# Mutational analysis of a minibinder against ribosomal protein L7Ae

The target is ribosomal protein L7Ae from Eubacteriales.

Target sequence: MTSKDRVYGMLGLAMRAGKLVSGSDAVIGAIRSGGVELLIITKDISRNSLEKILKNTGDKEITCYSFGTSEELGYALGKPDRTVAAIMDKSFAEGVSAILENINEEEDT

Starting binder sequence: VDESEIDALQDAVVDAMIDLIRNPSGESADDGLLSRRDRRFFRALHKAYAALSKLAKALKKAKSQ

Predicted starting complex, target first:
Amino acid sequence: MTSKDRVYGMLGLAMRAGKLVSGSDAVIGAIRSGGVELLIITKDISRNSLEKILKNTGDKEITCYSFGTSEELGYALGKPDRTVAAIMDKSFAEGVSAILENINEEEDT
Amino acid sequence: VDESEIDALQDAVVDAMIDLIRNPSGESADDGLLSRRDRRFFRALHKAYAALSKLAKALKKAKSQ
């Protein structure tokens, strides 16, 4: 099971638990409401979409990763192509972050 | 420094973030994640954006007197 499969599996679980929203408008709404613990953006996010997200984070330092493509994220969430997702739960956010950070540990000499 | 200058700096930061995720310097194959070095740079750019937002907010507050 690849690290990519593990990330998308966790995102799917967070979605089914009601702890993840996806799509630019829903993510902006979640940022404005507070409680976003982690942002995932895709490598193919448009400049305008990224700018919108960042403007709405304001001076908050919400942890953000770039991961995968919009087609892959949409598939994992059972949605049309999605360029952004927000995790609303600390435990899910920590689980996803841990997987993402461990991907680079085997690169080490 | 005024709000239009902050906007221009934030525009440049967004451009740099987009360039980084599309043209990473050390991307490994097909895992879809930036290298550790590139992720640190991406986080630094995001922090710079947030600091500029904080400055813009402070400038608006100072002007409201």

All structures and mutation effects described here are computed predictions, not measurements.

## Trial 1: D30S and Y49F

In our computational screen, D30S with Y49F is predicted to leave binding unchanged. Binder loop residue 30 only grazes the target as either Asp or Ser. In the binder's second helix, Phe49 packs against target Leu54 and Lys55 just as Tyr49 does, suggesting that the aromatic ring suffices in this background. Neither mutation is retained.

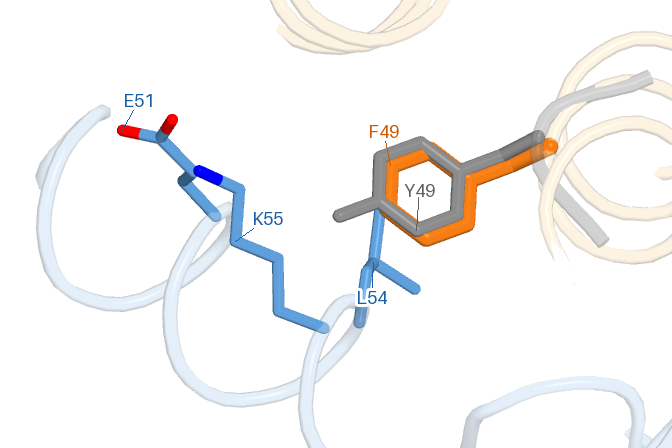
Y49F beside target Glu51, Leu54 and Lys55, with the old side chain in gray, the new one in orange and target residues in blue. In every panel, a dashed line is a polar contact in that particular model; only those that persist from model to model count as bonds in the text.

## Trial 2: R39H

Versus the parent sequence, R39H is expected to bind about equally well. Binder Arg39, in the second helix, rests on target Tyr65 and forms a salt bridge with target Glu101. Histidine keeps the packing but not the bridge, which appears dispensable at this stage. Binder Leu33 also loses contact with target Leu100. Arg39 stays.

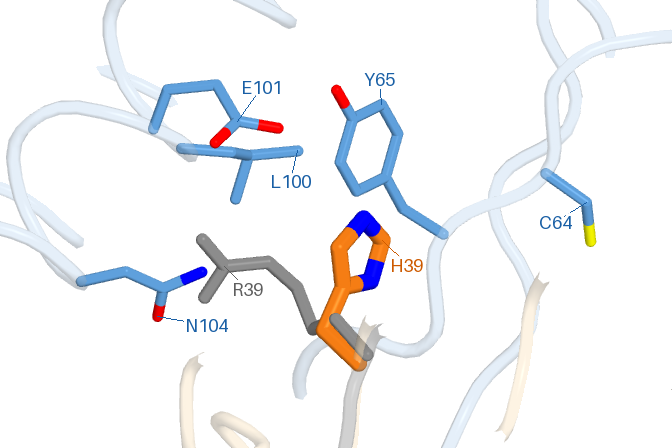
R39H near target Tyr65, Leu100 and Glu101.

## Trial 3: G32D and H46P

Following G32D and H46P, the modelled complex is about equally stable. In the binder loop, Asp32 preserves glycine's backbone hydrogen bond with target Gly68, packs on target Lys4, Phe67 and Gly68, and forms a salt bridge with Lys4. However, it also approaches the like-charged target Glu72. Binder Pro46 keeps histidine's contact with target Leu54 and adds Cys64. Charge repulsion or proline strain in the second helix may offset these gains, and neither mutation is kept.

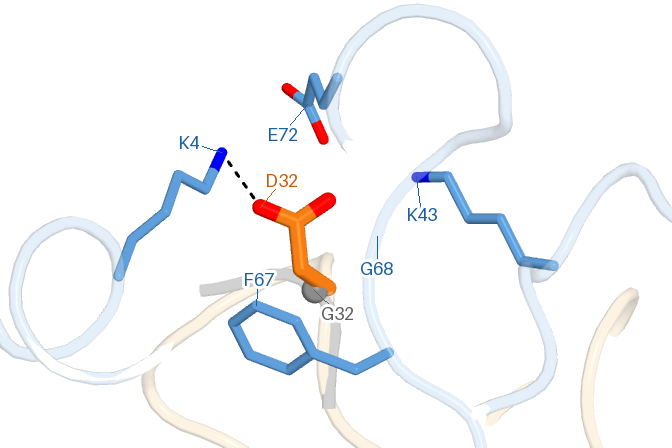
G32D among target Lys4, Phe67, Gly68 and Glu72.

## Trial 4: L33A

The L33A variant's predicted grip on the target is tighter than before. Leu33, in the binder loop, lies against a hydrophobic patch formed by target Phe67, Leu100 and Ile103. Alanine still touches Phe67 and Ile103, while binder Arg39 now packs against target Glu101. The smaller side chain may let the loop and neighboring helix settle more comfortably, although the contacts do not establish this. L33A joins the parent sequence.

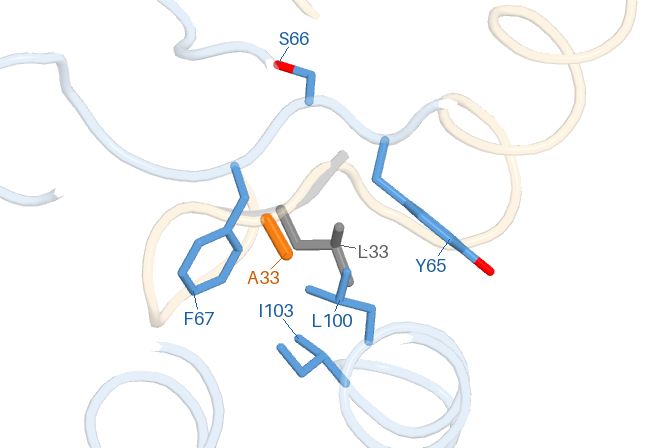
L33A facing target Phe67, Leu100 and Ile103.

## Trial 5: R22T and Y49Q

Introducing R22T and Y49Q gives a predicted decline in binding. Arg22, in the binder's first helix, hydrogen-bonds to the backbone of target Ile45, whereas the shorter threonine merely brushes target Lys43. In the current parent, binder Tyr49 packs on target Leu54 and Lys55 and also hydrogen-bonds to the Lys55 backbone. Glutamine retains only the Leu54 contact. Either loss could account for the decline, and both mutations are discarded.

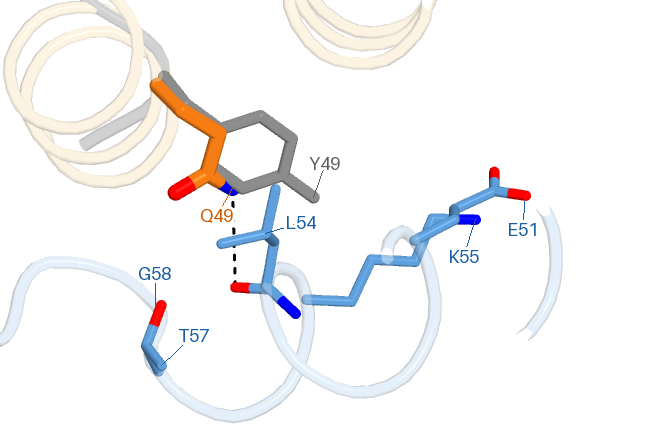
Y49Q alongside target Glu51, Leu54 and Lys55.

## Trial 6: D30E and R36A

For the variant carrying D30E and R36A, binding probably persists unchanged. Binder Asp30 skims target Ile103 and Asn104, and glutamate finds no steady partner. Binder Arg36, in the second helix, lightly touches target Asn104 and Glu105, while alanine brushes only Asn104. Both original side chains seem to have little to lose, and the parent sequence stands.

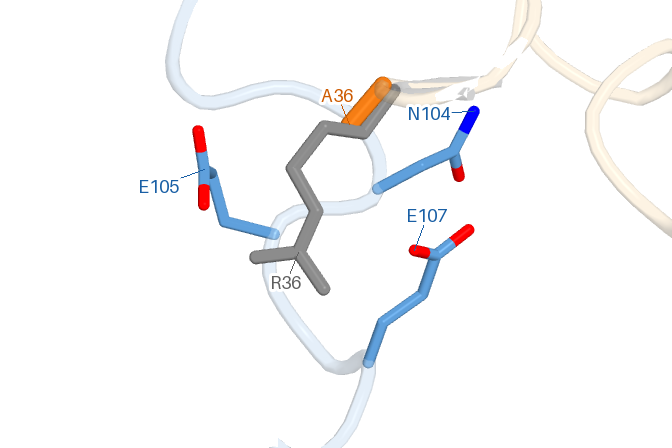
R36A near target Asn104, Glu105 and Glu107.

## Trial 7: I21V and Y49E

I21V with Y49E is predicted to weaken binding. In the binder's first helix, Val21 preserves isoleucine's packing on target Lys43 and Ser66. Binder Glu49 keeps target Leu54 but gives up both the packing and the hydrogen bond with Lys55, despite their complementary charges. Nearby, binder His46 and Ala50 lose touch with target Leu54 and Asp59, respectively. Removal of the ring is the likelier cause, though it is not tested alone. Neither mutation is retained.

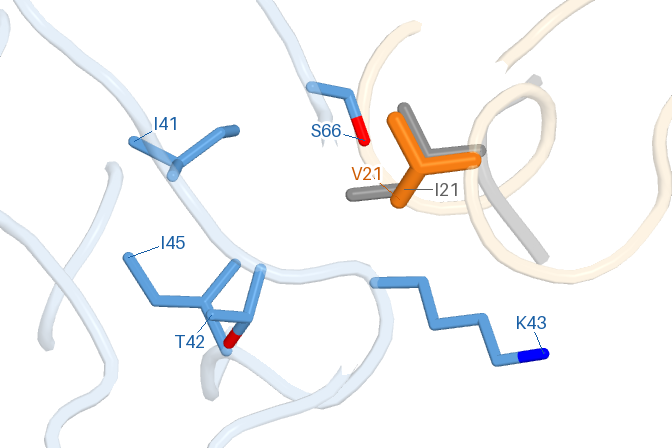
I21V beside target Lys43, Ile45 and Ser66.

## Trial 8: D31P and S53T

Versus the parent sequence, the variant with D31P and S53T is expected to bind about as well. Binder Asp31 scarcely reaches target Lys4, whereas Pro31 accepts a backbone hydrogen bond from target Lys43. In the binder's second helix, Thr53 still packs on target Gly58 and Asp59 but lacks serine's hydrogen bond to the Gly58 backbone. Binder Arg36 gains a salt bridge with target Asp108. Gains and losses may balance, and the parent is kept.

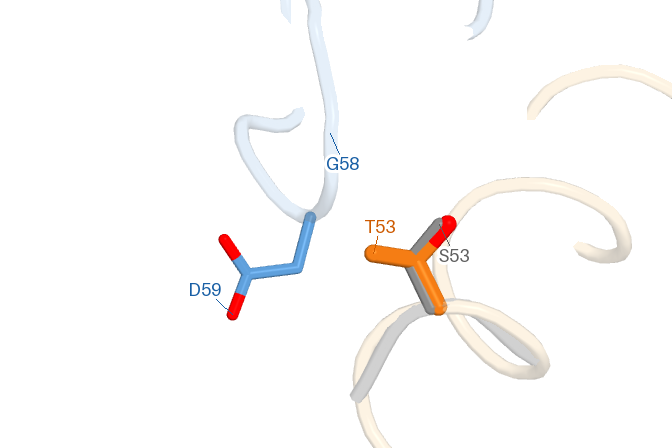
S53T next to target Gly58 and Asp59.

## Trial 9: D11N and R36K

Following D11N and R36K, the predicted stability of the complex is about the same. Asn11, in the binder's first helix, keeps aspartate's backbone hydrogen bond to target Arg47 and removes a negative charge close to target Glu51. Binder Lys36 turns arginine's glancing contact into a salt bridge with target Glu105. Both changes look electrostatically favorable, so the contacts do not explain the lack of benefit. Neither is carried forward.

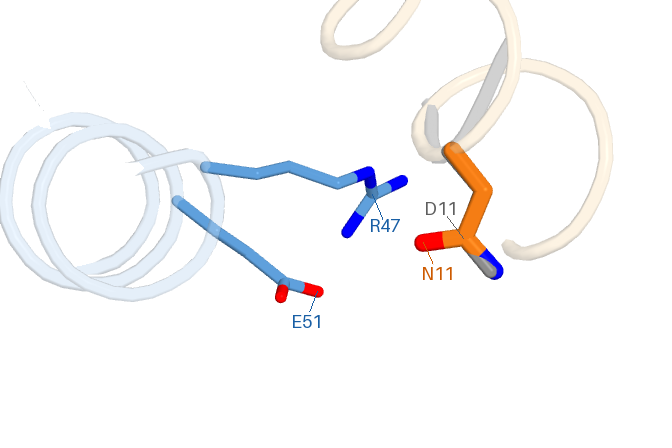
D11N near target Arg47 and Glu51.

## Trial 10: S35V and Y49T

With S35V and Y49T, the modelled grip on the target is looser than before. In the binder loop, Val35 packs on target Asn104, which serine only grazes. Binder Thr49 loses all steady contact, including with target Leu54, and binder Ala50 again parts from target Asp59. Glutamine, glutamate and threonine at position 49 all accompany weaker predicted binding, whereas phenylalanine does not. This suggests a need for an aromatic ring, although each variant carries a second mutation. The parent is unchanged.

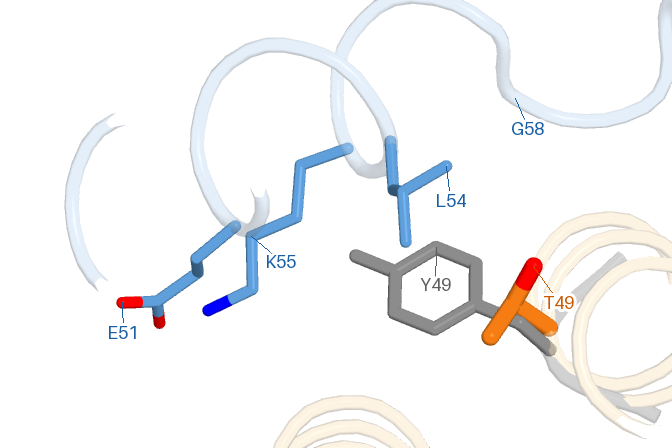
Y49T opposite target Leu54, Lys55 and Gly58.

## Trial 11: M17G and F42L

Introducing M17G and F42L produces a large predicted decline in binding. Met17, in the binder's first helix, packs on target Leu54, and glycine leaves that contact empty. Phe42, in the second helix, sits against Ile41 and Cys64 in the target's strands, while leucine only brushes target Ser66. The pair probably strips hydrophobic packing from the heart of the interface, and glycine may also destabilize its helix. The two effects cannot be separated, and both mutations are discarded.

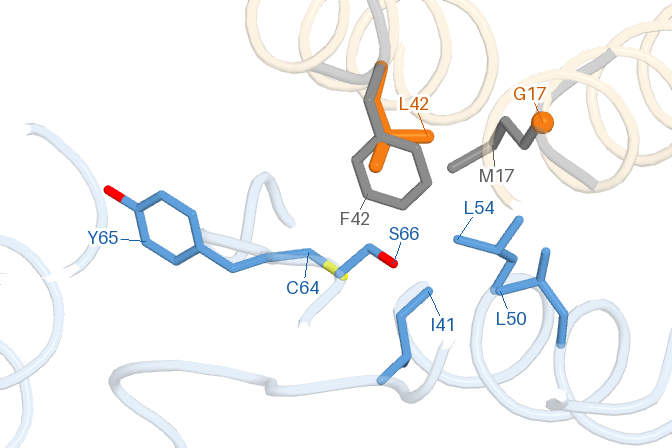
F42L and M17G facing target Ile41, Leu54, Cys64 and Ser66.

## Trial 12: D31P and G32D

For the variant combining D31P and G32D, binding probably remains about the same. Both binder loop mutations reproduce their earlier contacts: Pro31 hydrogen-bonds through its backbone to target Lys43, and Asp32 forms a salt bridge with target Lys4 while lying near Glu72. The backbone bond to target Gly68 survives, but binder Leu34 loses its packing on target Ser66. Extra loop contacts again bring no apparent advantage, and the parent is retained.

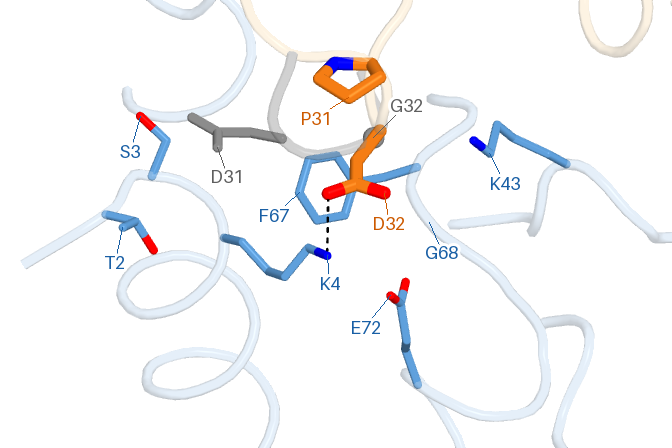
G32D and D31P near target Lys4, Lys43, Gly68 and Glu72.

## Trial 13: R43Q and A50I

In our computational screen, R43Q with A50I is predicted to strengthen binding. Both positions lie in the binder's second helix. Gln43 trades arginine's salt bridge with target Glu101 for a hydrogen bond to the backbone of target Cys64. Ile50 extends alanine's packing on target Asp59 to Glu61 in the same loop.

Elsewhere, binder Phe42 gains contact with target Tyr65, Arg39 hydrogen-bonds to the target Leu100 backbone, and Lys54 pairs with target Glu61. Binder His46 and Tyr49 give up packing on target Leu54 and Lys55, respectively. The helix may sit better along the target's strands and acidic loop, but neither mutation can be credited alone. Both join the parent sequence.

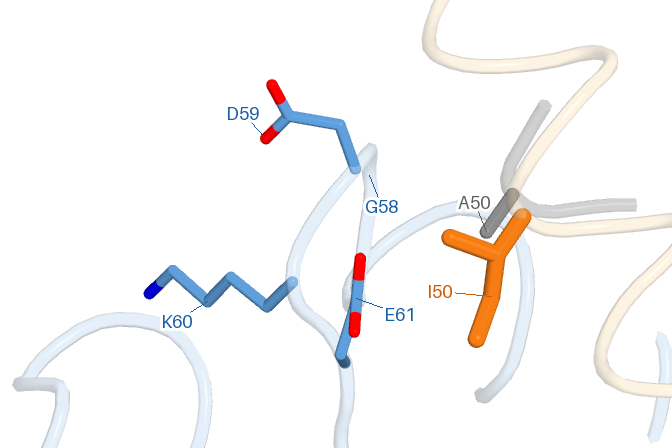
A50I against the target loop from Gly58 to Glu61.

## Trial 14: D7E and A29S

Versus the new parent sequence, the variant with D7E and A29S is expected to bind about equally well. Position 7, in the binder's first helix, has no steady target contact with either acidic side chain. Binder loop residue 29 only skims target Asn104 as alanine or serine. These conservative changes lie at the margins of the interface, and neither is kept.

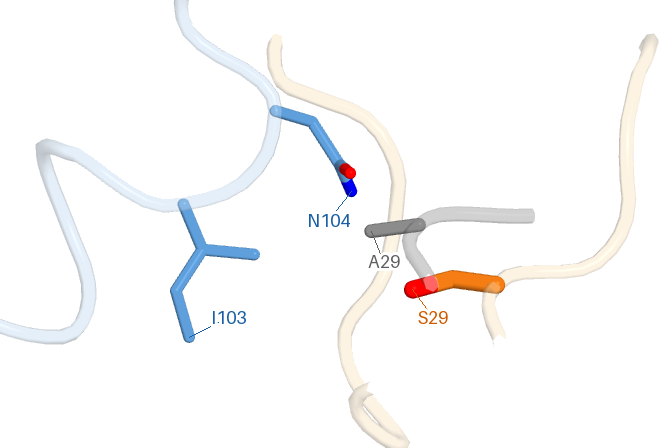
A29S near target Ile103 and Asn104.

## Trial 15: R39V

Following R39V, the modelled complex is less stable. In this parent, binder Arg39 forms salt bridges with target Glu101 and Glu105, hydrogen-bonds to the backbones of Leu100 and Glu101, and packs on Tyr65 and Glu101. Valine retains only Tyr65. Histidine was tolerated with the same lone contact, but it replaced a less engaged arginine, so the position may have grown in importance. Valine's lower helix propensity could also contribute. Arg39 stays.

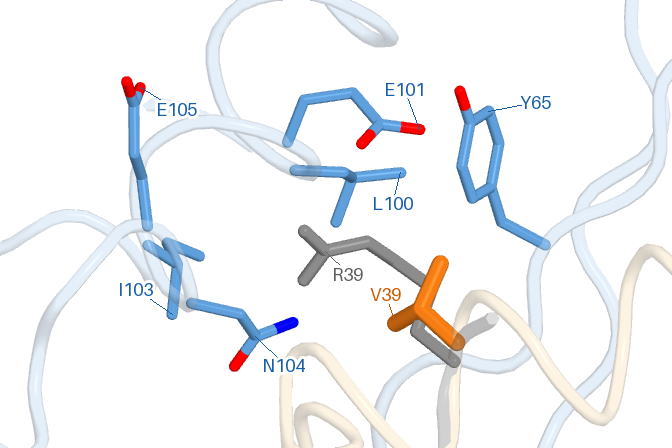
R39V beside target Tyr65, Leu100, Glu101 and Glu105.

## Trial 16: E27P

The E27P variant's predicted grip is no tighter or looser than before. Neither glutamate nor proline at this binder loop position makes steady contact with the target, and the loop appears to accommodate proline's restricted backbone. The mutation is not retained.

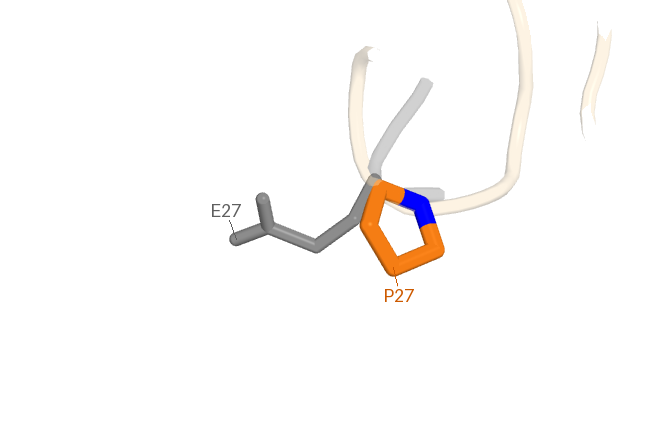
E27P, with no target residue close enough to be drawn.

## Trial 17: V14P and R22E

Introducing V14P and R22E leads to a predicted decline in binding. Binder Pro14 keeps valine's packing on target Arg47 and Glu51 and adds Leu54, but proline cannot donate a backbone hydrogen bond and may distort the first helix. Binder Glu22 loses arginine's hydrogen bond to the target Ile45 backbone, as threonine did. Despite some new contacts elsewhere, binder Asp11 loses its salt bridge with target Arg47, and binder Phe42 leaves target Ile41. Either mutation could be responsible, and both are discarded.

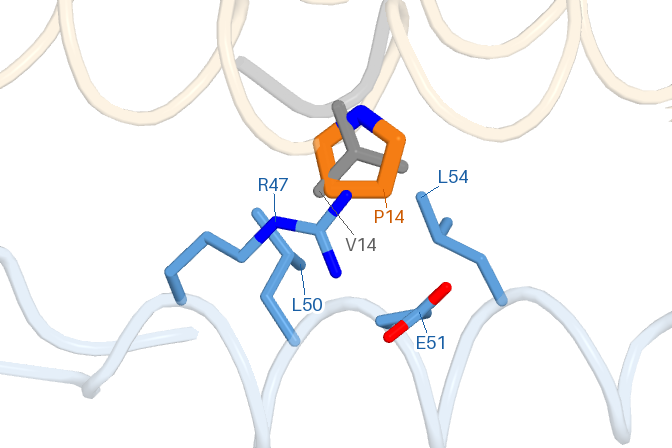
V14P among target Arg47, Leu50, Glu51 and Leu54.

## Final design and what the target favors

The best design, from trial 13, carries L33A, R43Q and A50I. It is predicted to bind far better than the starting sequence, with a confidently modelled interface.

Final binder sequence: VDESEIDALQDAVVDAMIDLIRNPSGESADDGALSRRDRRFFQALHKAYIALSKLAKALKKAKSQ

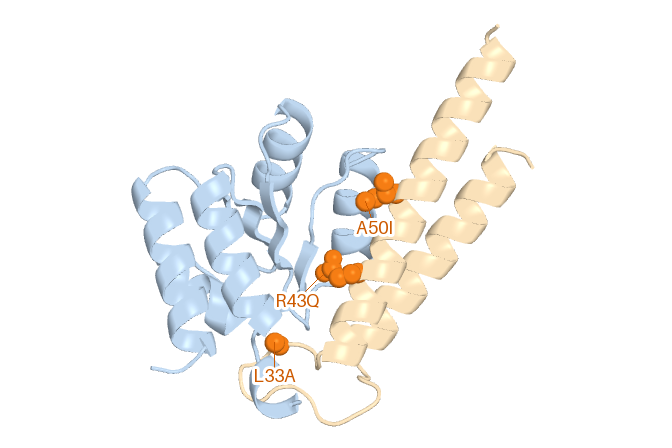
The final complex, with the target in pale blue, the binder in pale orange and side chains that differ from the start as orange spheres.

The predictions favor a hydrophobic center, with binder Met17 on target Leu54 and binder Phe42 on target Ile41 and the Cys64 to Ser66 strand. An aromatic residue at binder position 49 also suits the target helix at Leu54. Binder Val14, Ile18 and Ile21 extend the packing, though their individual contributions are not isolated. Binder position 33 does better with alanine than leucine against target Phe67 and Ile103, while Gln43 and Ile50 are favored as a pair.

Around this center, the models favor a long, positively charged side chain at binder position 39, facing target Glu101 and Glu105, and probably arginine at position 22 to reach the target Ile45 backbone. Binder Asp11 and Asp15 complement target Arg47, and binder Lys54 and Lys57 complement target Glu61 and Asp59, although these pairings are not shown to be essential.

The predictions argue against shrinking binder Met17 and Phe42 together, placing a nonaromatic polar residue at position 49, replacing a fully engaged Arg39 with valine, or combining proline at position 14 with loss of Arg22. The changes tried at binder positions 27 and 29 to 32 offer no predicted gain, even when they add contacts.